The starting design is an 82-residue minibinder that lays its fourth helix against a helical patch on a sulfurtransferase from Verrucomicrobiae. Every structure and binding verdict here comes from computation, not from experiment.

Target: MKKIIALIAVIFAVNVQAGEYPDISIADLEKAIKSGKVAIIDVNGKNSYTKRGHIPGAVSFSNKDALAKQLSKVGKDTLVVAYCGSSRCSAYKRGASAAEALGYKNVKHLSAGIAGWIKAGKKVAKK

Starting design: SIEEEMRYIRRSLKRIVKEAMRKKKKGYSDEELDRELRRMLKKNGIELTDEEIQILVKGANTGIAELAEALILVAIEQKLKQ

Co-folded model of the target and the binder:
Amino acid sequence: MKKIIALIAVIFAVNVQAGEYPDISIADLEKAIKSGKVAIIDVNGKNSYTKRGHIPGAVSFSNKDALAKQLSKVGKDTLVVAYCGSSRCSAYKRGASAAEALGYKNVKHLSAGIAGWIKAGKKVAKK
Amino acid sequence: SIEEEMRYIRRSLKRIVKEAMRKKKKGYSDEELDRELRRMLKKNGIELTDEEIQILVKGANTGIAELAEALILVAIEQKLKQ
Repeated sequence: MKKIIALIAVIFAVNVQAGEYPDISIADLEKAIKSGKVAIIDVNGKNSYTKRGHIPGAVSFSNKDALAKQLSKVGKDTLVVAYCGSSRCSAYKRGASAAEALGYKNVKHLSAGIAGWIKAGKKVAKK
Repeated sequence: SIEEEMRYIRRSLKRIVKEAMRKKKKGYSDEELDRELRRMLKKNGIELTDEEIQILVKGANTGIAELAEALILVAIEQKLKQ
């Protein structure tokens, strides 16, 4: 009874380090997108999301209803990738930490951001 | 209808979550919030899992309260349509 609860609590305590999420490369994210087994969170605000564009399949962190629908369609072990503007941007942590708090266990950061994605010649969506 | 039930649940859950955030701001502990959430949910005839209640407690003082609420509403609607 309490032993089972304590074991679960220890597991969570060991796994949680706020503010640090493994990086994913553009190439690996593209592979995940093609496989269809990824949720992608754009943490750049609505203006950037629609005008500069976003990674195909990404949902804006500013749109909580759409993000909830995206997250509800994937399992808790499915890759979740958060990104913002570039490697100097830390705003992605808001999206990554939200996914982690909701129980998603495989959360990564695309450090290239939307700027790096575009510089690599990759397609963007604007809808 | 399912639509009427969802409208009731959406309105009620929004009110309950706002009250939980207000109580967290007043200094309620996570344990106190859990008890208050369960009381308010029962009073309004809304059944959530223990995990869903935990997520609401975690979201009460952060920017994820609205996202947590939205995720739970999607789950409830999916269950009602089955």

Four nonpolar side chains on that helix, Ile64, Leu67, Leu71 and Val74, meet a surface formed by the target's Lys64, Leu67, Ala68, Leu71, Ser72, Ala98 and Leu102. Residue numbers overlap between the chains; edits always refer to the binder.

The first design carries Leu71Ala, shortening a leucine that rests on the target's Ala68, Leu71, Ser72 and Leu102. Engagement with the target will likely be preserved, and the start remains the running best. The alanine keeps only Leu102, but the binder shifts, bringing its Leu67 onto target Ala98 and its Ala70 onto target Lys64. These gains may offset the losses.

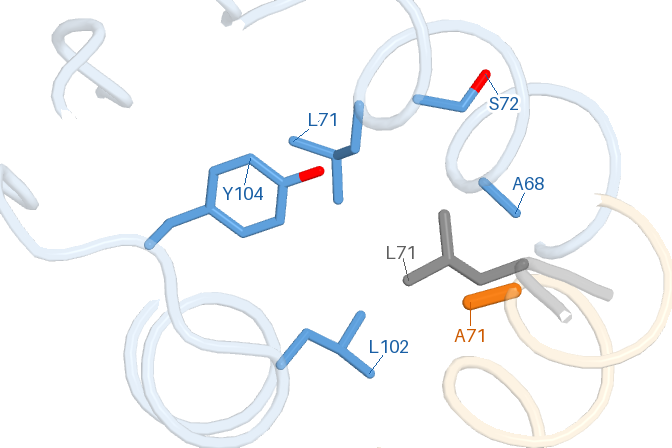
Leu71Ala near target Ala68, Leu71, Ser72 and Leu102, with the old side chain gray, the new one orange and target residues blue. Only one of the repeated predictions is pictured each time, with dashes for its possible hydrogen bonds; the description keeps to bonds found in a majority of the models.

Leu67Val trims the residue lying against the target's Lys64, Leu67, Ala68 and Leu102. In silico, this should lower affinity sharply. Valine misses Ala68, the binder moves, and its Val74 leaves target Ser72. A shorter side chain that branches near the backbone probably cannot fill this hollow as leucine does.

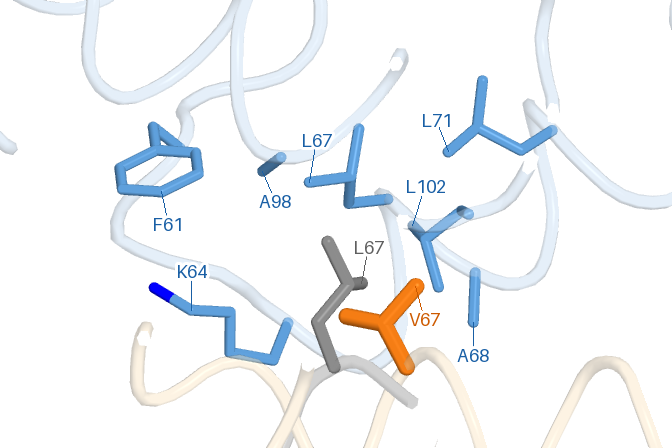
Leu67Val with target Lys64, Leu67, Ala68 and Leu102.

Glu66Asp/Leu67Ala shortens the same leucine further, along with a glutamate that has no stable target contact. The variant behaves in the model as a severely compromised binder, with no reliable placement. Losing the leucine is the likelier cause, given the valine result, though the edits are not separated.

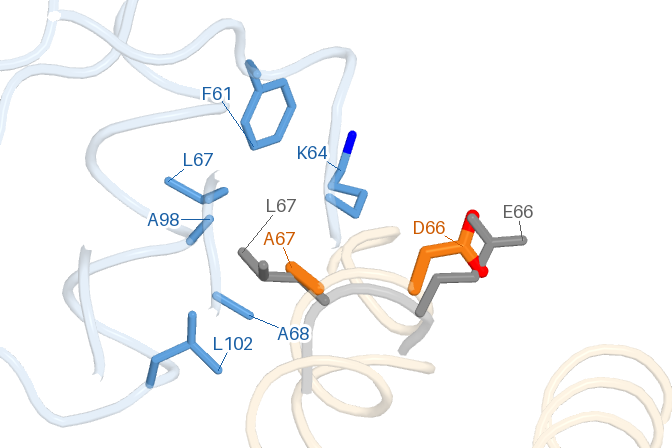
Glu66Asp/Leu67Ala with target Phe61, Lys64, Leu67 and Leu102.

Ile64Leu swaps the residue touching target Ala98 for its isomer. The prediction looks much worse than the running best. Leucine still meets Ala98, and binder Glu66 even gains target Lys64, so the contacts do not explain the drop. Isoleucine's exact shape may matter.

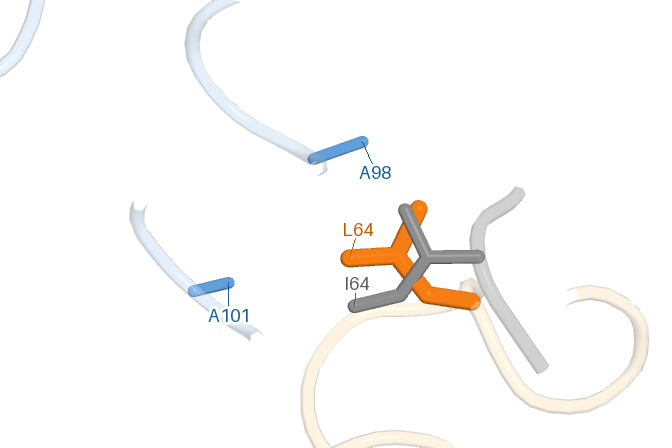
Ile64Leu beside target Ala98 and Ala101.

Ala60Lys changes a loop residue that makes no lasting contact with the target. Predicted binding improves, and this becomes the running best. The lysine makes no lasting contact either. Elsewhere, binder Ile64 adds target Ala101 and binder Glu66 forms a salt bridge with target Lys64, while the binder's Leu71 and Val74 lose the target's Leu71 and Ser72, respectively. The benefit seems indirect, perhaps through how the loop seats the helix.

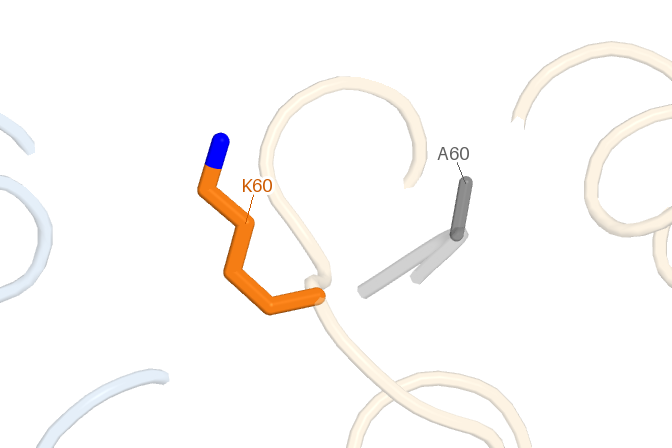
Ala60Lys, with the old binder laid onto the new pose and no target residue near enough to draw.

Gly63Leu/Ile64Tyr enlarges a glycine that grazes target Phe61 and Lys64, and the isoleucine on target Ala98 and Ala101. The resulting binder is expected to grip far less firmly. Leucine meets Lys64, tyrosine trades Ala98 for Leu102, and the binder shifts, breaking its Glu66 salt bridge. The added bulk may push the helix out of place, though neither edit can be blamed alone.

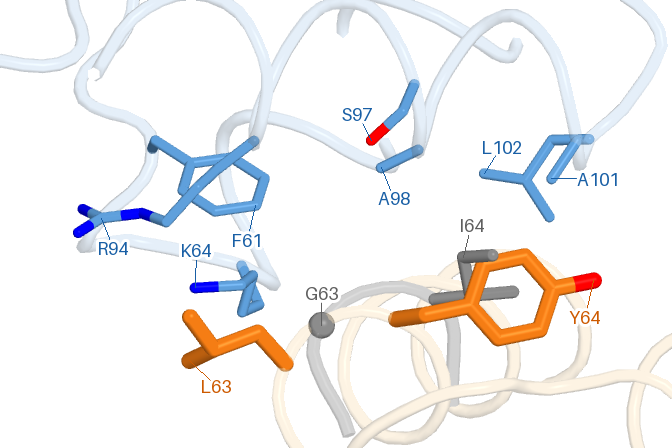
Gly63Leu/Ile64Tyr with target Phe61, Lys64, Ala98, Ala101 and Leu102.

Lys58Trp/Ala70Trp replaces a third-helix lysine with no steady target contact and an alanine now resting on target Lys64. Engagement will likely be badly impaired, and the model finds no convincing pose. A large indole ring may not fit where the alanine's methyl group meets the target, but the other tryptophan could also contribute.

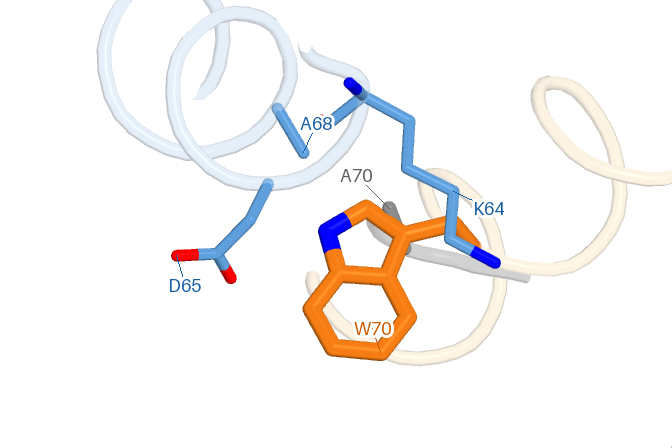
Ala70Trp beside target Lys64, Asp65 and Ala68.

Asp30Pro/Leu67Ala changes a second-helix aspartate outside the interface and the leucine that now touches the target's Lys64, Leu67, Ala68, Leu71 and Leu102. Computed affinity falls steeply, with no dependable pose. Proline may disturb its helix, but every design that shortens binder Leu67 has fared poorly, which points to lost nonpolar packing.

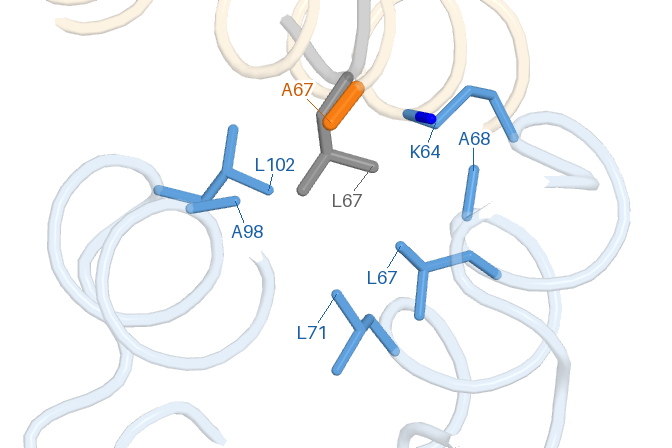
Leu67Ala among target Lys64, Leu67, Ala68, Leu71 and Leu102.

Gly63Ile adds a branched nonpolar side chain where glycine brushes target Phe61 and Lys64. It behaves in the model as a weaker binder. Isoleucine does settle on Phe61, and binder Leu71 regains target Leu71, but the binder's Leu67 loses that residue and its Ala70 loses target Lys64. Covering the aromatic ring apparently does not repay the disturbance.

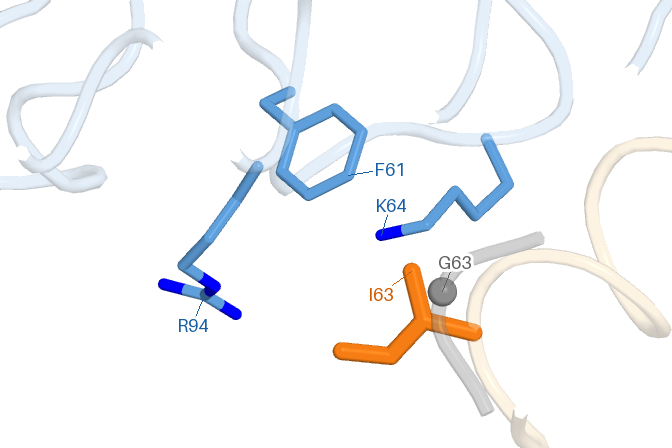
Gly63Ile with target Phe61, Lys64 and Arg94.

Gln54Glu/Ala70Gln alters a third-helix glutamine with no persistent target contact and the alanine against target Lys64. The modelled variant looks far worse than the running best. The new glutamate stays clear of the target, while the new glutamine reaches both Lys64 and Asp65. The binder shifts, its Val74 regains target Ser72, and its Glu66 salt bridge breaks. Crowding at position 70 is plausible, although the added charge is not tested alone.

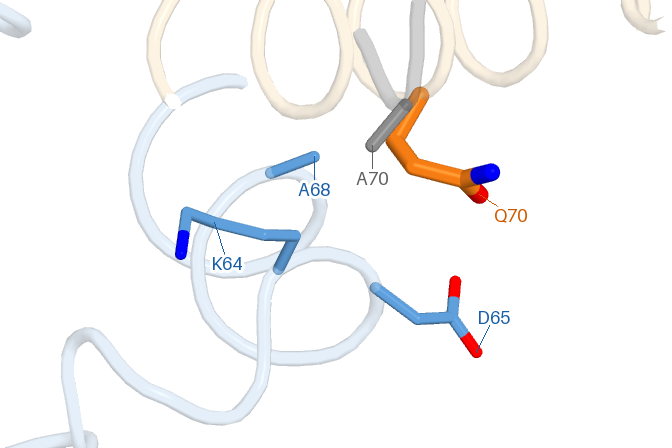
Ala70Gln next to target Lys64, Asp65 and Ala68.

Gly63Glu puts an acidic side chain on the glycine skimming target Phe61 and Lys64. Binding probably improves, according to the model, and the edit joins Ala60Lys in the running best. Glutamate lies against Phe61 and forms a salt bridge with target Arg94, while binder Glu66 gives up its bridge to target Lys64. Isoleucine also reached Phe61, so the advantage likely comes from a flexible chain ending in a charge that complements the arginine.

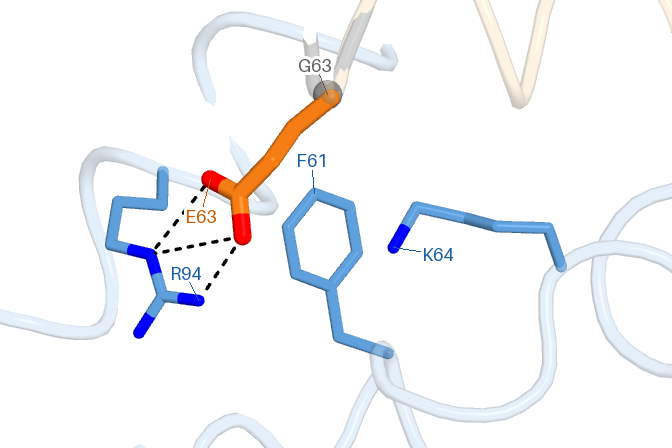
Gly63Glu with target Phe61, Lys64 and Arg94.

Ala68Phe enlarges a binder alanine that only just reaches target Leu102. The predicted grip is much looser, and no trustworthy pose emerges. Light contact need not mean spare room: the ring may collide with the target or disrupt the binder's own packing.

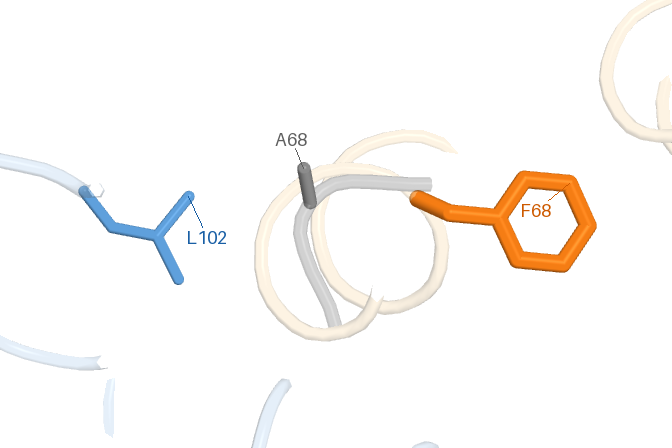
Ala68Phe near target Leu102, with the variant laid onto the earlier design's pose.

Glu63Ile/Ala68Ile replaces that same alanine and the glutamate engaging target Phe61 and Arg94. Engagement will likely be greatly impaired, and the binder cannot be placed with confidence. Isoleucine cannot form the salt bridge, and position 68 again gains bulk; either change or both could be responsible.

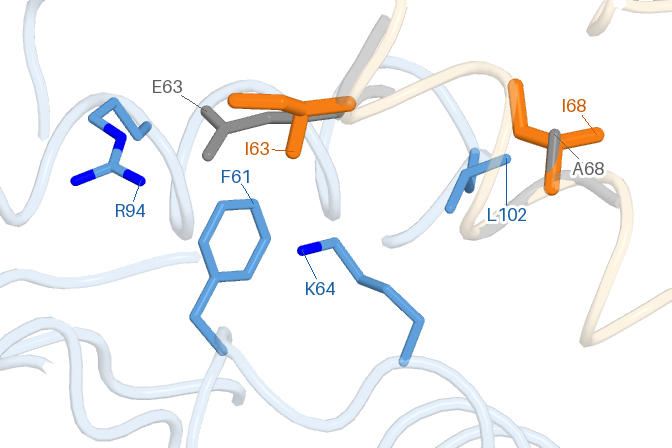
Glu63Ile/Ala68Ile with target Phe61, Lys64, Arg94 and Leu102, the variant laid onto the earlier design's pose.

Gly59Ala/Leu71Ala changes a loop glycine with no steady target contact and the leucine now on target Ala68, Ser72 and Leu102. In silico, this should raise affinity, and both edits pass into the running best. Binder Ala59 stays off the target, Ala71 merely brushes target Ala68 and Leu102, and binder Leu67 gains target Ala98, as it did with Leu71Ala alone. Alanine may stiffen the loop while the smaller residue at 71 lets the helix settle. Leu71Ala was neutral in the starting design, so the credit cannot be assigned to either edit.

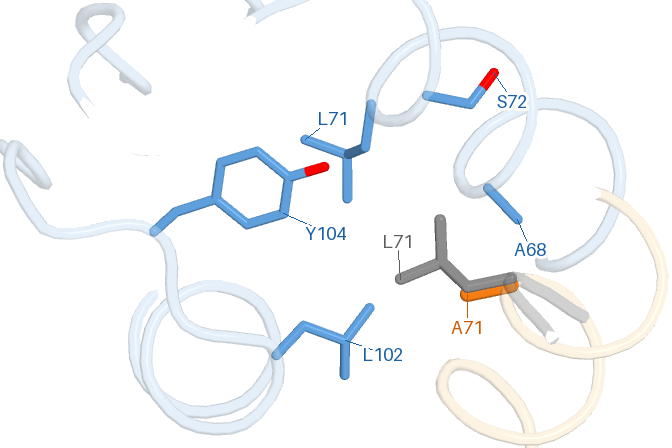
Leu71Ala with target Ala68, Leu71, Ser72 and Leu102.

Glu66Lys reverses the charge of a residue now only grazing target Lys64. The variant behaves in the model as roughly equivalent to the running best and is not carried forward. Lysine makes the same marginal contact, suggesting that charge matters little here now that the earlier salt bridge is gone.

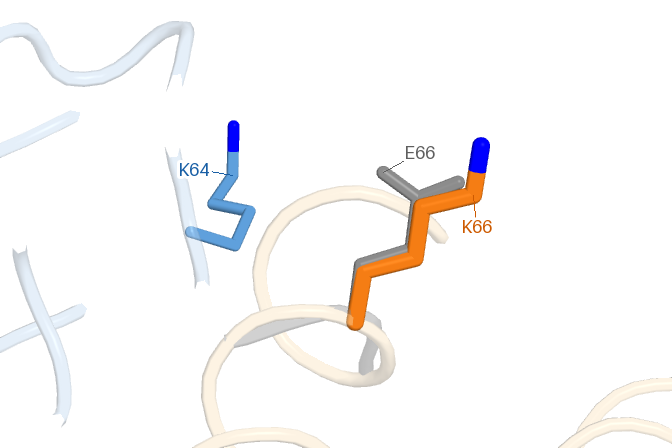
Glu66Lys beside target Lys64.

Ala70Leu enlarges the alanine resting on target Lys64. The prediction looks far worse than the running best. Leucine reaches target Asp65 as well, but binder Leu67 loses target Ala98, and binder Val74 slips from target Ala68 to Ser72. With tryptophan and glutamine also appearing in poor designs, this single edit suggests that size is the problem, a longer side chain propping the helix away from its seat.

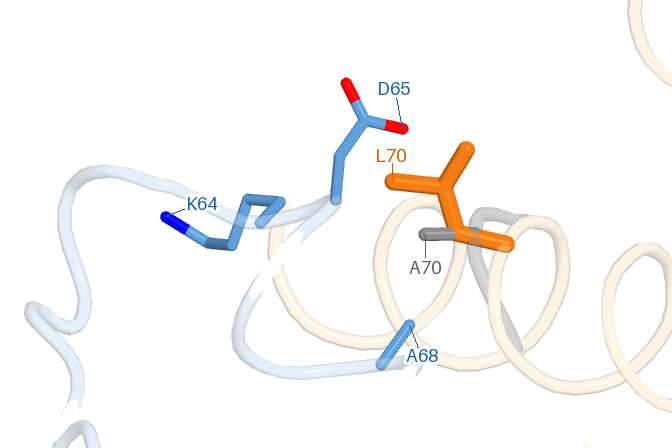
Ala70Leu with target Lys64, Asp65 and Ala68.

The best design overall carries Gly59Ala/Ala60Lys/Gly63Glu/Leu71Ala. It is predicted to bind far better than the start, with a confidently modelled interface.

Final design: SIEEEMRYIRRSLKRIVKEAMRKKKKGYSDEELDRELRRMLKKNGIELTDEEIQILVKAKNTEIAELAEAAILVAIEQKLKQ

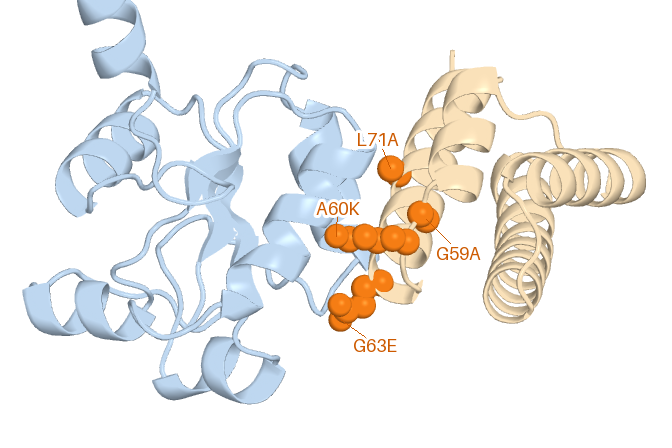
The final complex, with the target pale blue, the binder pale orange and side chains that differ from the start as orange spheres.

For this target, the predictions favor a closely fitted helix centred on leucine at binder position 67, which covers the target's Lys64, Leu67, Ala68, Ala98 and Leu102. Around it they favor isoleucine at 64 against target Ala98, alanine at 70 against target Lys64, and glutamate at 63 to lie on target Phe61 and pair with Arg94. Binder Val74 on target Ala68 and binder Ile55 on target Leu102 complete the interface, though neither is varied. Binder position 71 can be small, 66 tolerates either charge, and the loop residues Ala59 and Lys60 accompany predicted gains without holding the target themselves. The predictions argue against shortening binder Leu67, reshaping Ile64, placing a purely nonpolar side chain at 63, or adding bulk at 68 or 70.